Nanobody variants against a DUF1499 domain-containing protein

The target, from an Actinomycetes DUF1499 domain-containing protein: MGFTASTTQAFQYSLPYEQVFNAAMSALQAVDKATLTGADINARFITFETPFSFTSYGERIVVGFIPNEQGVIVEVTCTTKGMPNLMQNGRNRKLIARFMDALSGLVQSTAVEVTAS

The starting nanobody: QVQLVESGGGMVQPGGSLRLSCAASGFTFSDSSMSWVRRAPGKGPEWVSYILSGSGATIYADSVKGRFTISRDNAKNTLYLQMNSLKPEDTALYYCARHYYGGSPYFTYWGQGTQVTVSS

The predicted pose of the binder on its target:
């Protein structure tokens, strides 16, 4: 039995939801060896995962979309599929950043990360 | 079973204040990002505010910035919305929403809502 370690970050785009959703479907390709596991534009999510390797049990990534008057919040949760290690949060953040960099490049717009002030 | 129960609504004059609560059960509250959403008469749902799990970072709709404050108490499994300087256009049924992160498709769960009415 192992603990699952997960990291969640959220980002505000000033773009229409469907545009960001469609770009996110392509952006997951920037995550090495990512495999799409689910997507539903009406339920507003994309899920994908990365495989087991010598350095990782793999991760499950859930991308949720929350439309608002400013555009859409993109919420990304990265969770290890197995035993977390001491570096797991850093690894999760790097995977999220890789996906988000690709997404911002595809929509030619930079999101504002939702952070504590 | 996931349950979200909103309370604290009522009638108030313009300029007044209300504090809404959302009691959560059936899940690990601290792991979930939460939102407040409202539905005014004859309109579709309108997102009001969001609070991230973990850090507790927040974001607001432009129409409520500076007047509303979302917060959470993870020890009490409760989400709050402090509403100040209320306006007639804030009249709506207010719902809290849980953003779920299971191994299944992403889900948003809703409570039954609490009515806020702002009128002279």
């Amino acid at each position: 039995m192992g603990f699952t370690a997960s990291t969640t970050q959220a980002f505000q785009y000033s773009l229409p939801y469907e545009q960001v959703f469609n770009a996110a479907m392509s952006a997951l390709q920037a995550v090495d060896k990512a495999t799409l596991t689910g997507a539903d534009i009406n339920a507003r999510f994309i899920t994908f995962e990365t495989p087991f390797s010598f350095t990782s049990y793999g991760e499950r990534i859930v991308v949720g979309f929350i439309p608002n008057e400013q555009g859409v919040i993109v919420e990304v949760t990265c969770t290890t599929k197995g035993m977390p290690n001491l570096m797991q949060n850093g690894r999760n953040r790097k995977l999220i950043a890789r996906f988000m960099d690709a997404l911002s490049g595809l929509v030619q717009s930079t999101a504002v990360e939702v952070t504590a002030s | 079973q996931v349950q979200l129960v909103e309370s604290g609504g009522g009638m108030v004059q313009p300029g007044g204040s209300l504090r809404l609560s959302c009691a959560a059960s059936g899940f690990t509250f601290s792991d979930s990002s939460m939102s407040w959403v409202r539905r005014a008469p004859g309109k579709g749902p309108e997102w009001v505010s969001y609070i991230l799990s973990g850090s507790g970072a927040t974001i607001y709709a432009d129409s409520v910035k500076g007047r509303f404050t979302i917060s959470r108490d993870n020890a009490k499994n409760t989400l709050y919305l402090q509403m100040n300087s209320l306006k007639p256009e804030d009249t709506a049924l207010y719902y809290c929403a849980r953003h779920y992160y299971g191994g299944s498709p992403y889900f948003t769960y809703w409570g039954q809502g609490t009515q806020v009415t702002v009128s002279s």

Numbering runs sequentially along each chain, not by an antibody scheme. All structures and effects on binding here are computed, not measured.

The site is a patch of target strands and adjoining loops, where acidic Glu75 lies among hydrophobic residues such as Phe45, Val62, Ile66 and Ile73. The binder's Ser33 in CDR1 and Tyr50 in CDR2 hydrogen-bond to Glu75. CDR2 also covers target Ala10, Ile73 and Val114, while CDR3 lies over Phe45, Val62 and Ile66, and the framework meets the target loop from Asn68 to Gln70. Every swap is in the binder, and each step is made on the running best and compared with it.

1. L52Q+S53I changes two neighbors in CDR2: Leu52 rests against target Thr8, and Ser53 just grazes it. The pair is predicted to impair binding, so the start remains the running best. The variant cannot be placed reliably on the target, which leaves its contacts unknown and neither swap singled out.

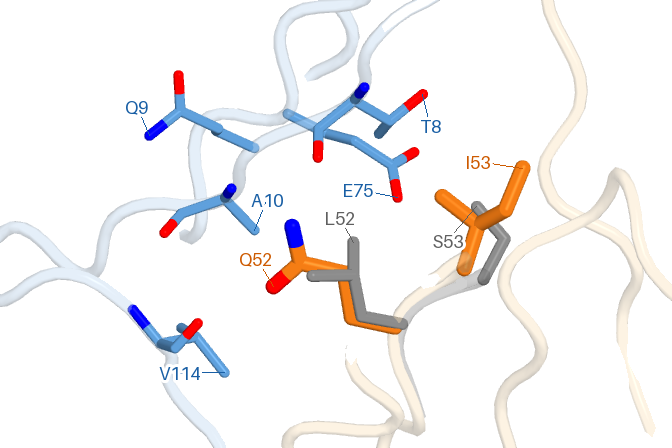
L52Q+S53I overlaid on the earlier pose, with old side chains gray, new ones orange and target residues, including Thr8, Ala10 and Glu75, blue. These views use one predicted model apiece and draw its polar contacts as dashes; the text follows the consensus of the predictions, so the two can differ.

2. A57G+Y101H alters CDR2 Ala57, which lies against target Val114 and Thr115, and CDR3 Tyr101, which sits on target Val62. The result is far superior by the score, and both swaps are kept. Gly57 only skims the target, while His101 packs against target Thr77 and hydrogen-bonds to it. A smaller polar ring may suit that hydroxyl-bearing spot, though the glycine could also help by letting CDR2 relax.

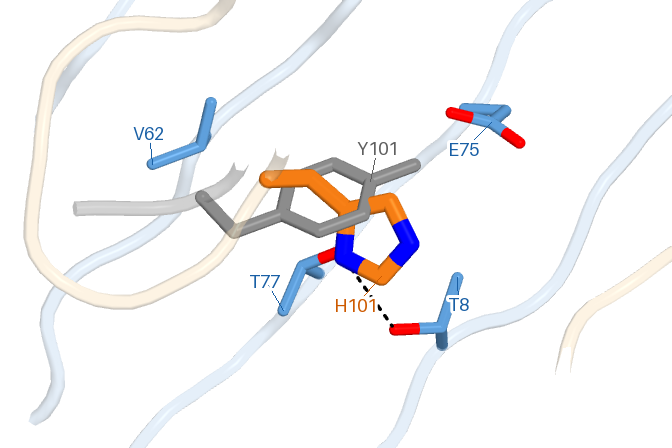
Y101H beside target Thr8, Val62, Glu75 and Thr77.

3. P105G removes a CDR3 proline that leans on target Phe45. This is computed to be favorable and is carried forward. Gly105 makes only glancing contact with target Phe45, Thr47 and Val62, but the binder's His101 now packs against Val62 as well. Freeing the backbone from the proline ring probably lets the loop settle in a way that outweighs the lost packing.

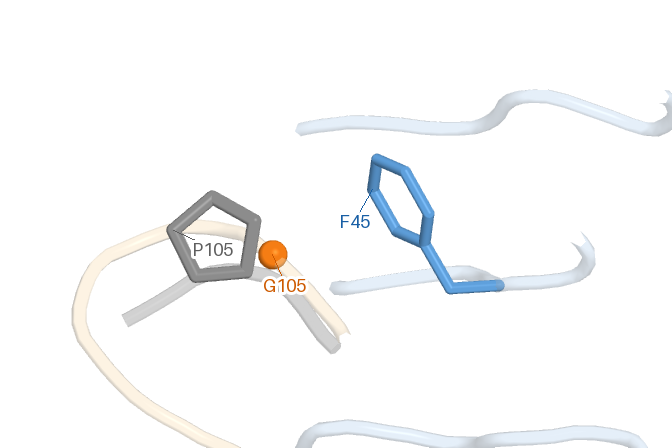
P105G next to target Phe45.

4. L52Q is now made alone, at a leucine that in this design lightly brushes target Thr8, Gln9, Ala10, Glu75 and Val114. It is expected to reduce affinity, and the leucine stays. Gln52 hydrogen-bonds to the backbone of Thr8 and packs against Ala10, while the binder's Asp62 gains contact with target Glu69. The added contacts do not readily explain the loss, although stripping water from an amide and bringing two acids together could both carry a cost.

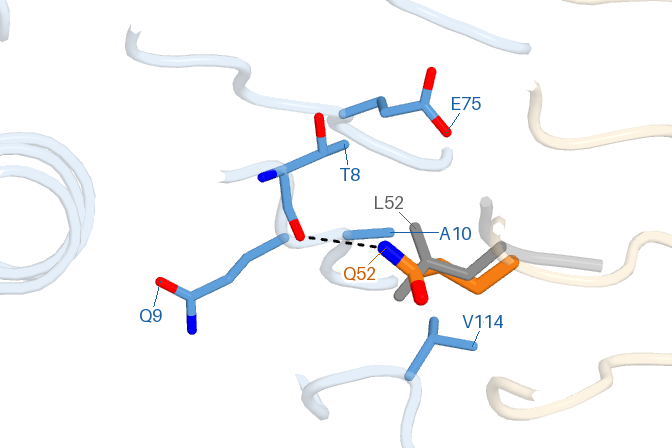
L52Q among target Thr8, Gln9, Ala10, Glu75 and Val114.

5. H99F replaces the CDR3 histidine that rests on target Ile66. The variant is far inferior by the score and is set aside. Phe99 still lies against Ile66, so the contacts offer no explanation. The position may depend on histidine's compact size or its polar ring nitrogens, perhaps to support the shape of CDR3.

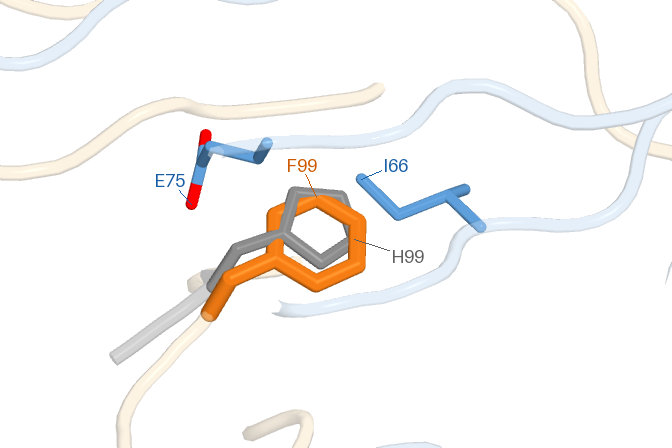
H99F with target Ile66 and Glu75.

6. H101Y+G105K revisits two CDR3 positions. His101 contacts target Val62 and hydrogen-bonds to Thr77, while Gly105 skims target Phe45, Thr47 and Val62. The combination is computed to be unfavorable and is dropped. Tyr101 lies on Thr47 and Val62 without the bond to Thr77, Lys105 finds no lasting partner, and the binder's Tyr106 stops packing against target Glu75. The lost Thr77 contact fits the reading of step 2, but the lysine may also disturb the loop.

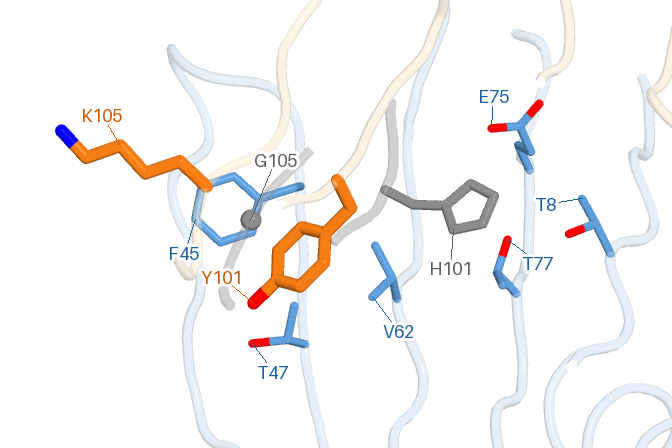
H101Y+G105K near target Phe45, Thr47, Val62, Glu75 and Thr77.

7. S53L+Y106F involves Ser53, at the edge of contact with target Thr8, and CDR3 Tyr106, which covers target Phe45, Val62, Gly64 and Glu75 and hydrogen-bonds to the last. Together the swaps are predicted to improve binding, and both join the running best. Leu53 now rests on Thr8, Phe106 lies across Phe45, Gly64, Ile66 and Glu75, and the binder's Ala61 meets target Glu69. Better nonpolar packing seems to make up for the missing hydrogen bond, though the share of each swap is unknown.

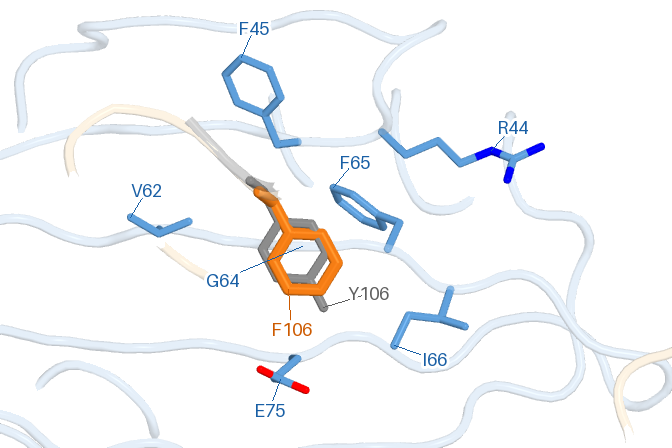
Y106F among target Phe45, Val62, Gly64, Ile66 and Glu75.

8. S104T+F106L changes Ser104, which grazes target Phe45 and Thr47, and the Phe106 ring spanning target Phe45, Gly64, Ile66 and Glu75. This is expected to reduce affinity sharply, and neither swap is retained. Thr104 remains as peripheral as the serine was, while Leu106 keeps only Gly64. The leucine is the likelier cause, since a branched side chain cannot offer the broad, flat face of a ring.

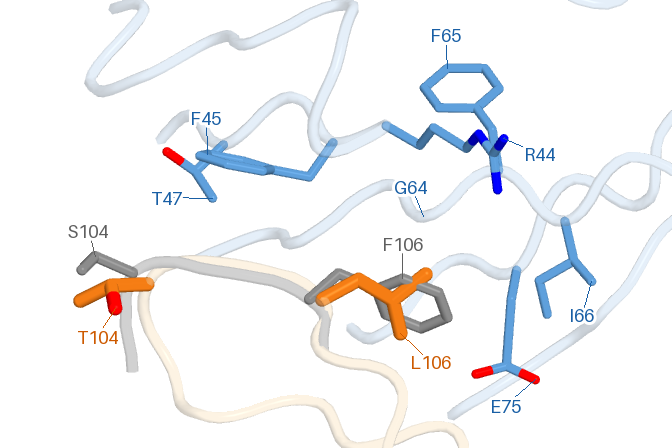
S104T+F106L with target Phe45, Thr47, Gly64, Ile66 and Glu75.

9. L53T+F106D puts polar residues in place of Leu53, on target Thr8, and Phe106, on the patch around target Gly64. The pair is computed to be strongly unfavorable, leaving the running best unchanged. The nanobody docks differently, with Thr53 on target Ile66 and Asp106 faintly touching target Thr8 and Arg93. In the original orientation, a carboxylate would face hydrophobic surface and the like charge of target Glu75, which may drive the move.

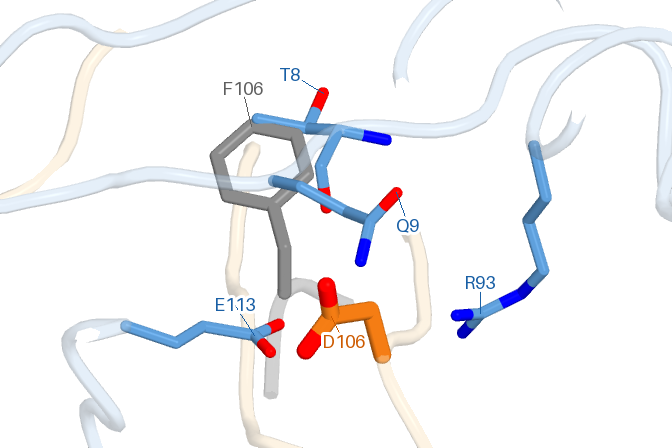
F106D near target Thr8, Gln9, Arg93 and Glu113, with the earlier binder overlaid on the variant's pose.

10. H101Q+F106I exchanges two CDR3 rings, His101 on target Val62 and Thr77, and Phe106 on the patch that includes target Phe45 and Ile66. By the score the variant is far inferior, and it is discarded. Gln101 keeps Val62 and hydrogen-bonds to target Glu75 and Thr77. Ile106 makes backbone hydrogen bonds to target Ala43 and Arg44 but packs only against Gly64. Contacts shift elsewhere too, with the binder's Tyr50 losing Ile66 and its Ile59 trading target Ile73 for Gln12. The new polar bonds apparently cannot replace the lost hydrophobic packing.

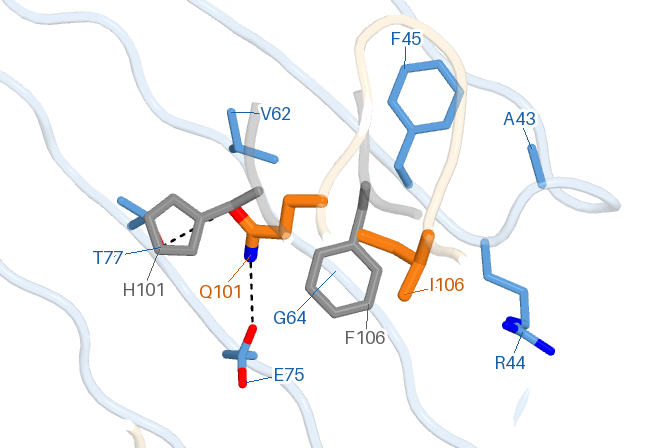
H101Q+F106I among target Ala43, Arg44, Val62, Gly64, Glu75 and Thr77.

11. Y50R+F106V pairs another swap of Phe106 with one at Tyr50, which lies on target Ala10, Ile66 and Ile73 and hydrogen-bonds to Glu75. The swaps are predicted to impair binding severely and are not kept. No dependable model of the complex emerges. Arginine could in principle pair with Glu75, but removing two aromatic rings probably leaves too much of the hydrophobic surface uncovered.

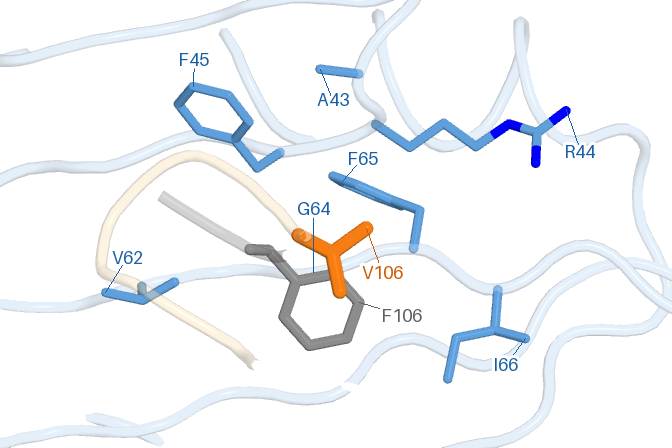
F106V overlaid on the earlier pose, near target Phe45, Val62, Gly64 and Ile66.

12. T58V+H99D changes CDR2 Thr58, in slight contact with target Val114 and Thr115, and His99, on target Ile66. The outcome is computed to be highly unfavorable, so both original residues stay. The variant's position on the target is uncertain. An aspartate beside nonpolar Ile66 and near acidic Glu75 is the more obvious suspect, but the valine is not tested separately.

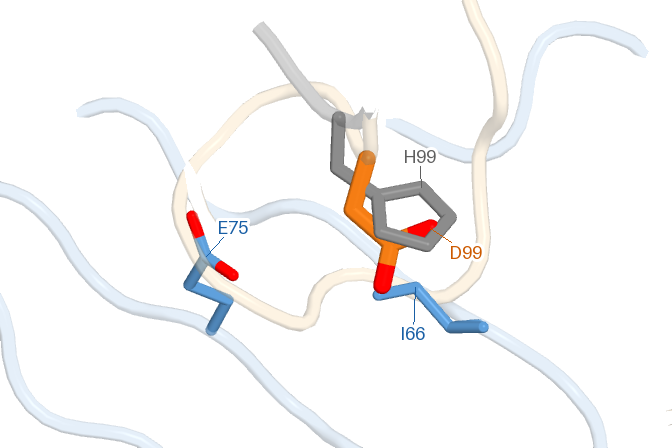
H99D overlaid on the earlier pose, with target Ile66 and Glu75.

13. Y50M+H101S replaces Tyr50, which links target Glu75 to the surface around Ile73, and His101, which covers target Val62 and Thr77. The pair is expected to reduce affinity greatly and is rejected. There is no trustworthy pose from which to read contacts. Methionine lacks tyrosine's ring and hydroxyl, and serine is probably too short to span the histidine's partners, so either could contribute.

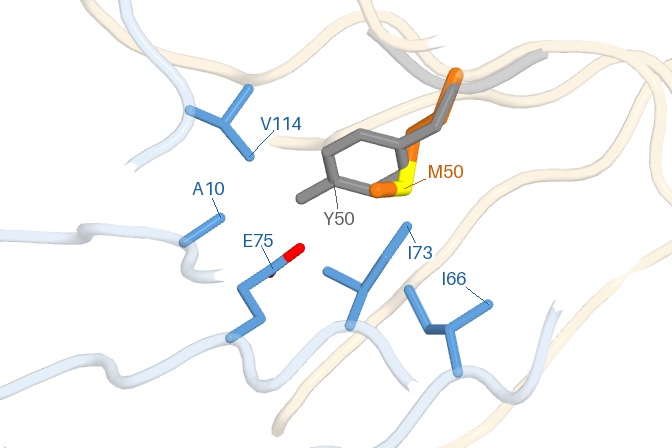
Y50M overlaid on the earlier pose, among target Ala10, Ile66, Ile73, Glu75 and Val114.

14. S55G trims a CDR2 serine that only just reaches target Ala116. The variant is inferior by the score, and the serine is retained. Gly55 has no persistent contact with the target. So faint a lost contact explains little, and added flexibility in the loop may be the real cost.

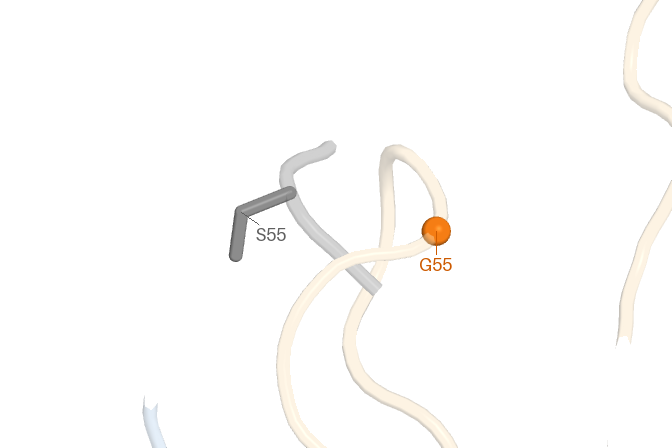
S55G with the earlier binder overlaid on the variant's pose and no target residue near enough to draw.

15. H99L puts an aliphatic side chain where His99 meets target Ile66. It is predicted to impair binding heavily, and the histidine stays. Leucine might seem a natural partner for isoleucine, yet the variant finds no convincing placement. Together with the phenylalanine and aspartate variants, this suggests that neither hydrophobicity nor polarity alone can stand in for histidine's small polar ring.

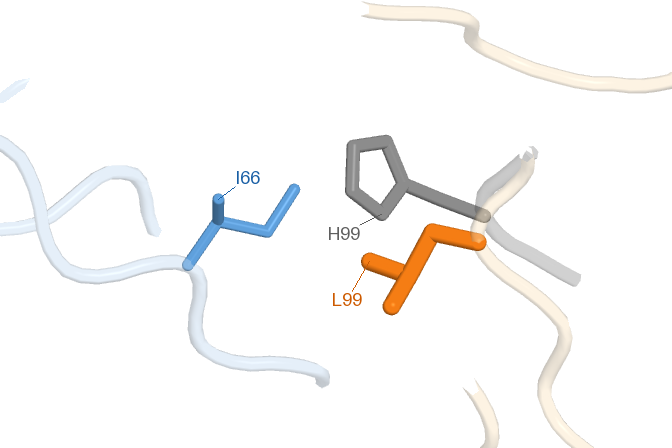
H99L overlaid on the earlier pose, beside target Ile66.

16. I59N+H101L changes CDR2 Ile59, which sits on target Ile73 and Val114, and His101, on target Val62 and Thr77. This variant is far inferior by the score and goes no further. Its binding mode cannot be assigned with confidence. Plausibly, asparagine is a poor match for two nonpolar partners, while leucine offers nothing to the hydroxyl of Thr77.

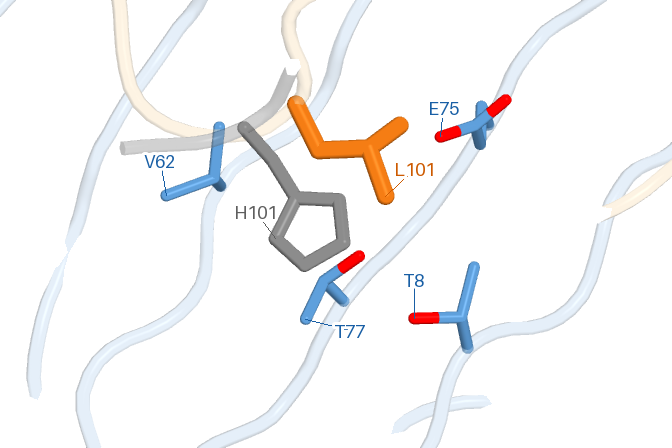
H101L overlaid on the earlier pose, near target Thr8, Val62, Glu75 and Thr77.

17. M34F+G102D alters Met34 in CDR1 and Gly102 in CDR3, neither of which is in steady contact with the target. The pair is expected to enhance affinity and becomes the running best. Phe34 and Asp102 make no lasting contact either, so the interface does not explain the gain. Position 34 usually points into the nanobody core, and replacing a glycine can stiffen a loop, so either might help hold the binding loops in shape.

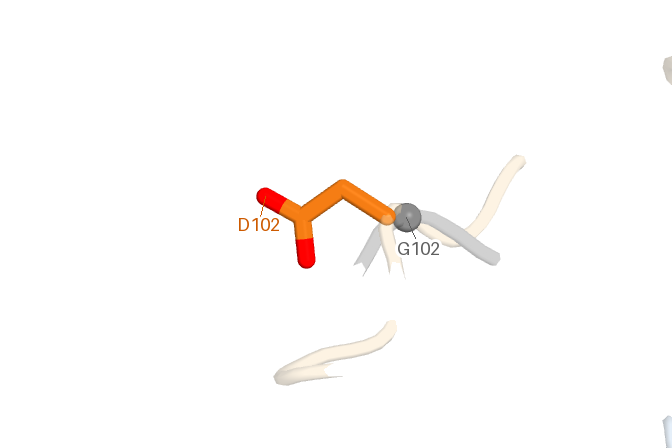
G102D, with no target residue near enough to draw.

The best design overall comes from step 17. It carries M34F+S53L+A57G+Y101H+G102D+P105G+Y106F and is far superior to the start by the score, with a confidently predicted interface.

Its sequence: QVQLVESGGGMVQPGGSLRLSCAASGFTFSDSSFSWVRRAPGKGPEWVSYILLGSGGTIYADSVKGRFTISRDNAKNTLYLQMNSLKPEDTALYYCARHYHDGSGFFTYWGQGTQVTVSS

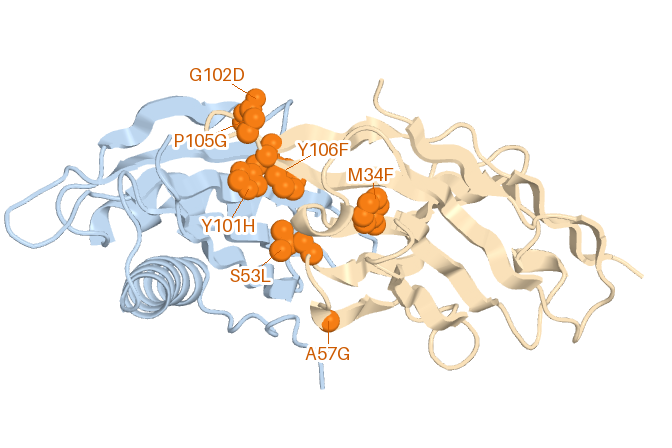
The whole final complex, with the target pale blue, the binder pale orange and side chains that differ from the start as orange spheres.

The predictions favor a binder that covers this target's hydrophobic strands with rings while giving Glu75 neutral hydrogen-bond partners, here Ser33 and Tyr50. Tyr50 also covers target Ala10, Ile66, Ile73 and Val114, and Phe106 covers target Phe45, Gly64, Ile66 and Glu75. Every variant lacking a ring at binder position 50 or 106 fares far worse, although each carries a second swap. Histidine is favored at 99, against target Ile66, and, on the evidence of paired swaps only, at 101, against target Val62 and Thr77.

Around that center, the predictions favor aliphatic side chains in CDR2: Leu52 on target Ala10, Leu53 on target Thr8 and Ile59 on target Ile73 and Val114. Glycine is preferred to proline at binder position 105, but serine to glycine at 55, so flexibility has to be judged site by site. The predictions argue against acids at 99 or 106, against purely hydrophobic replacements for His99, and against giving up broad nonpolar packing for extra hydrogen bonds.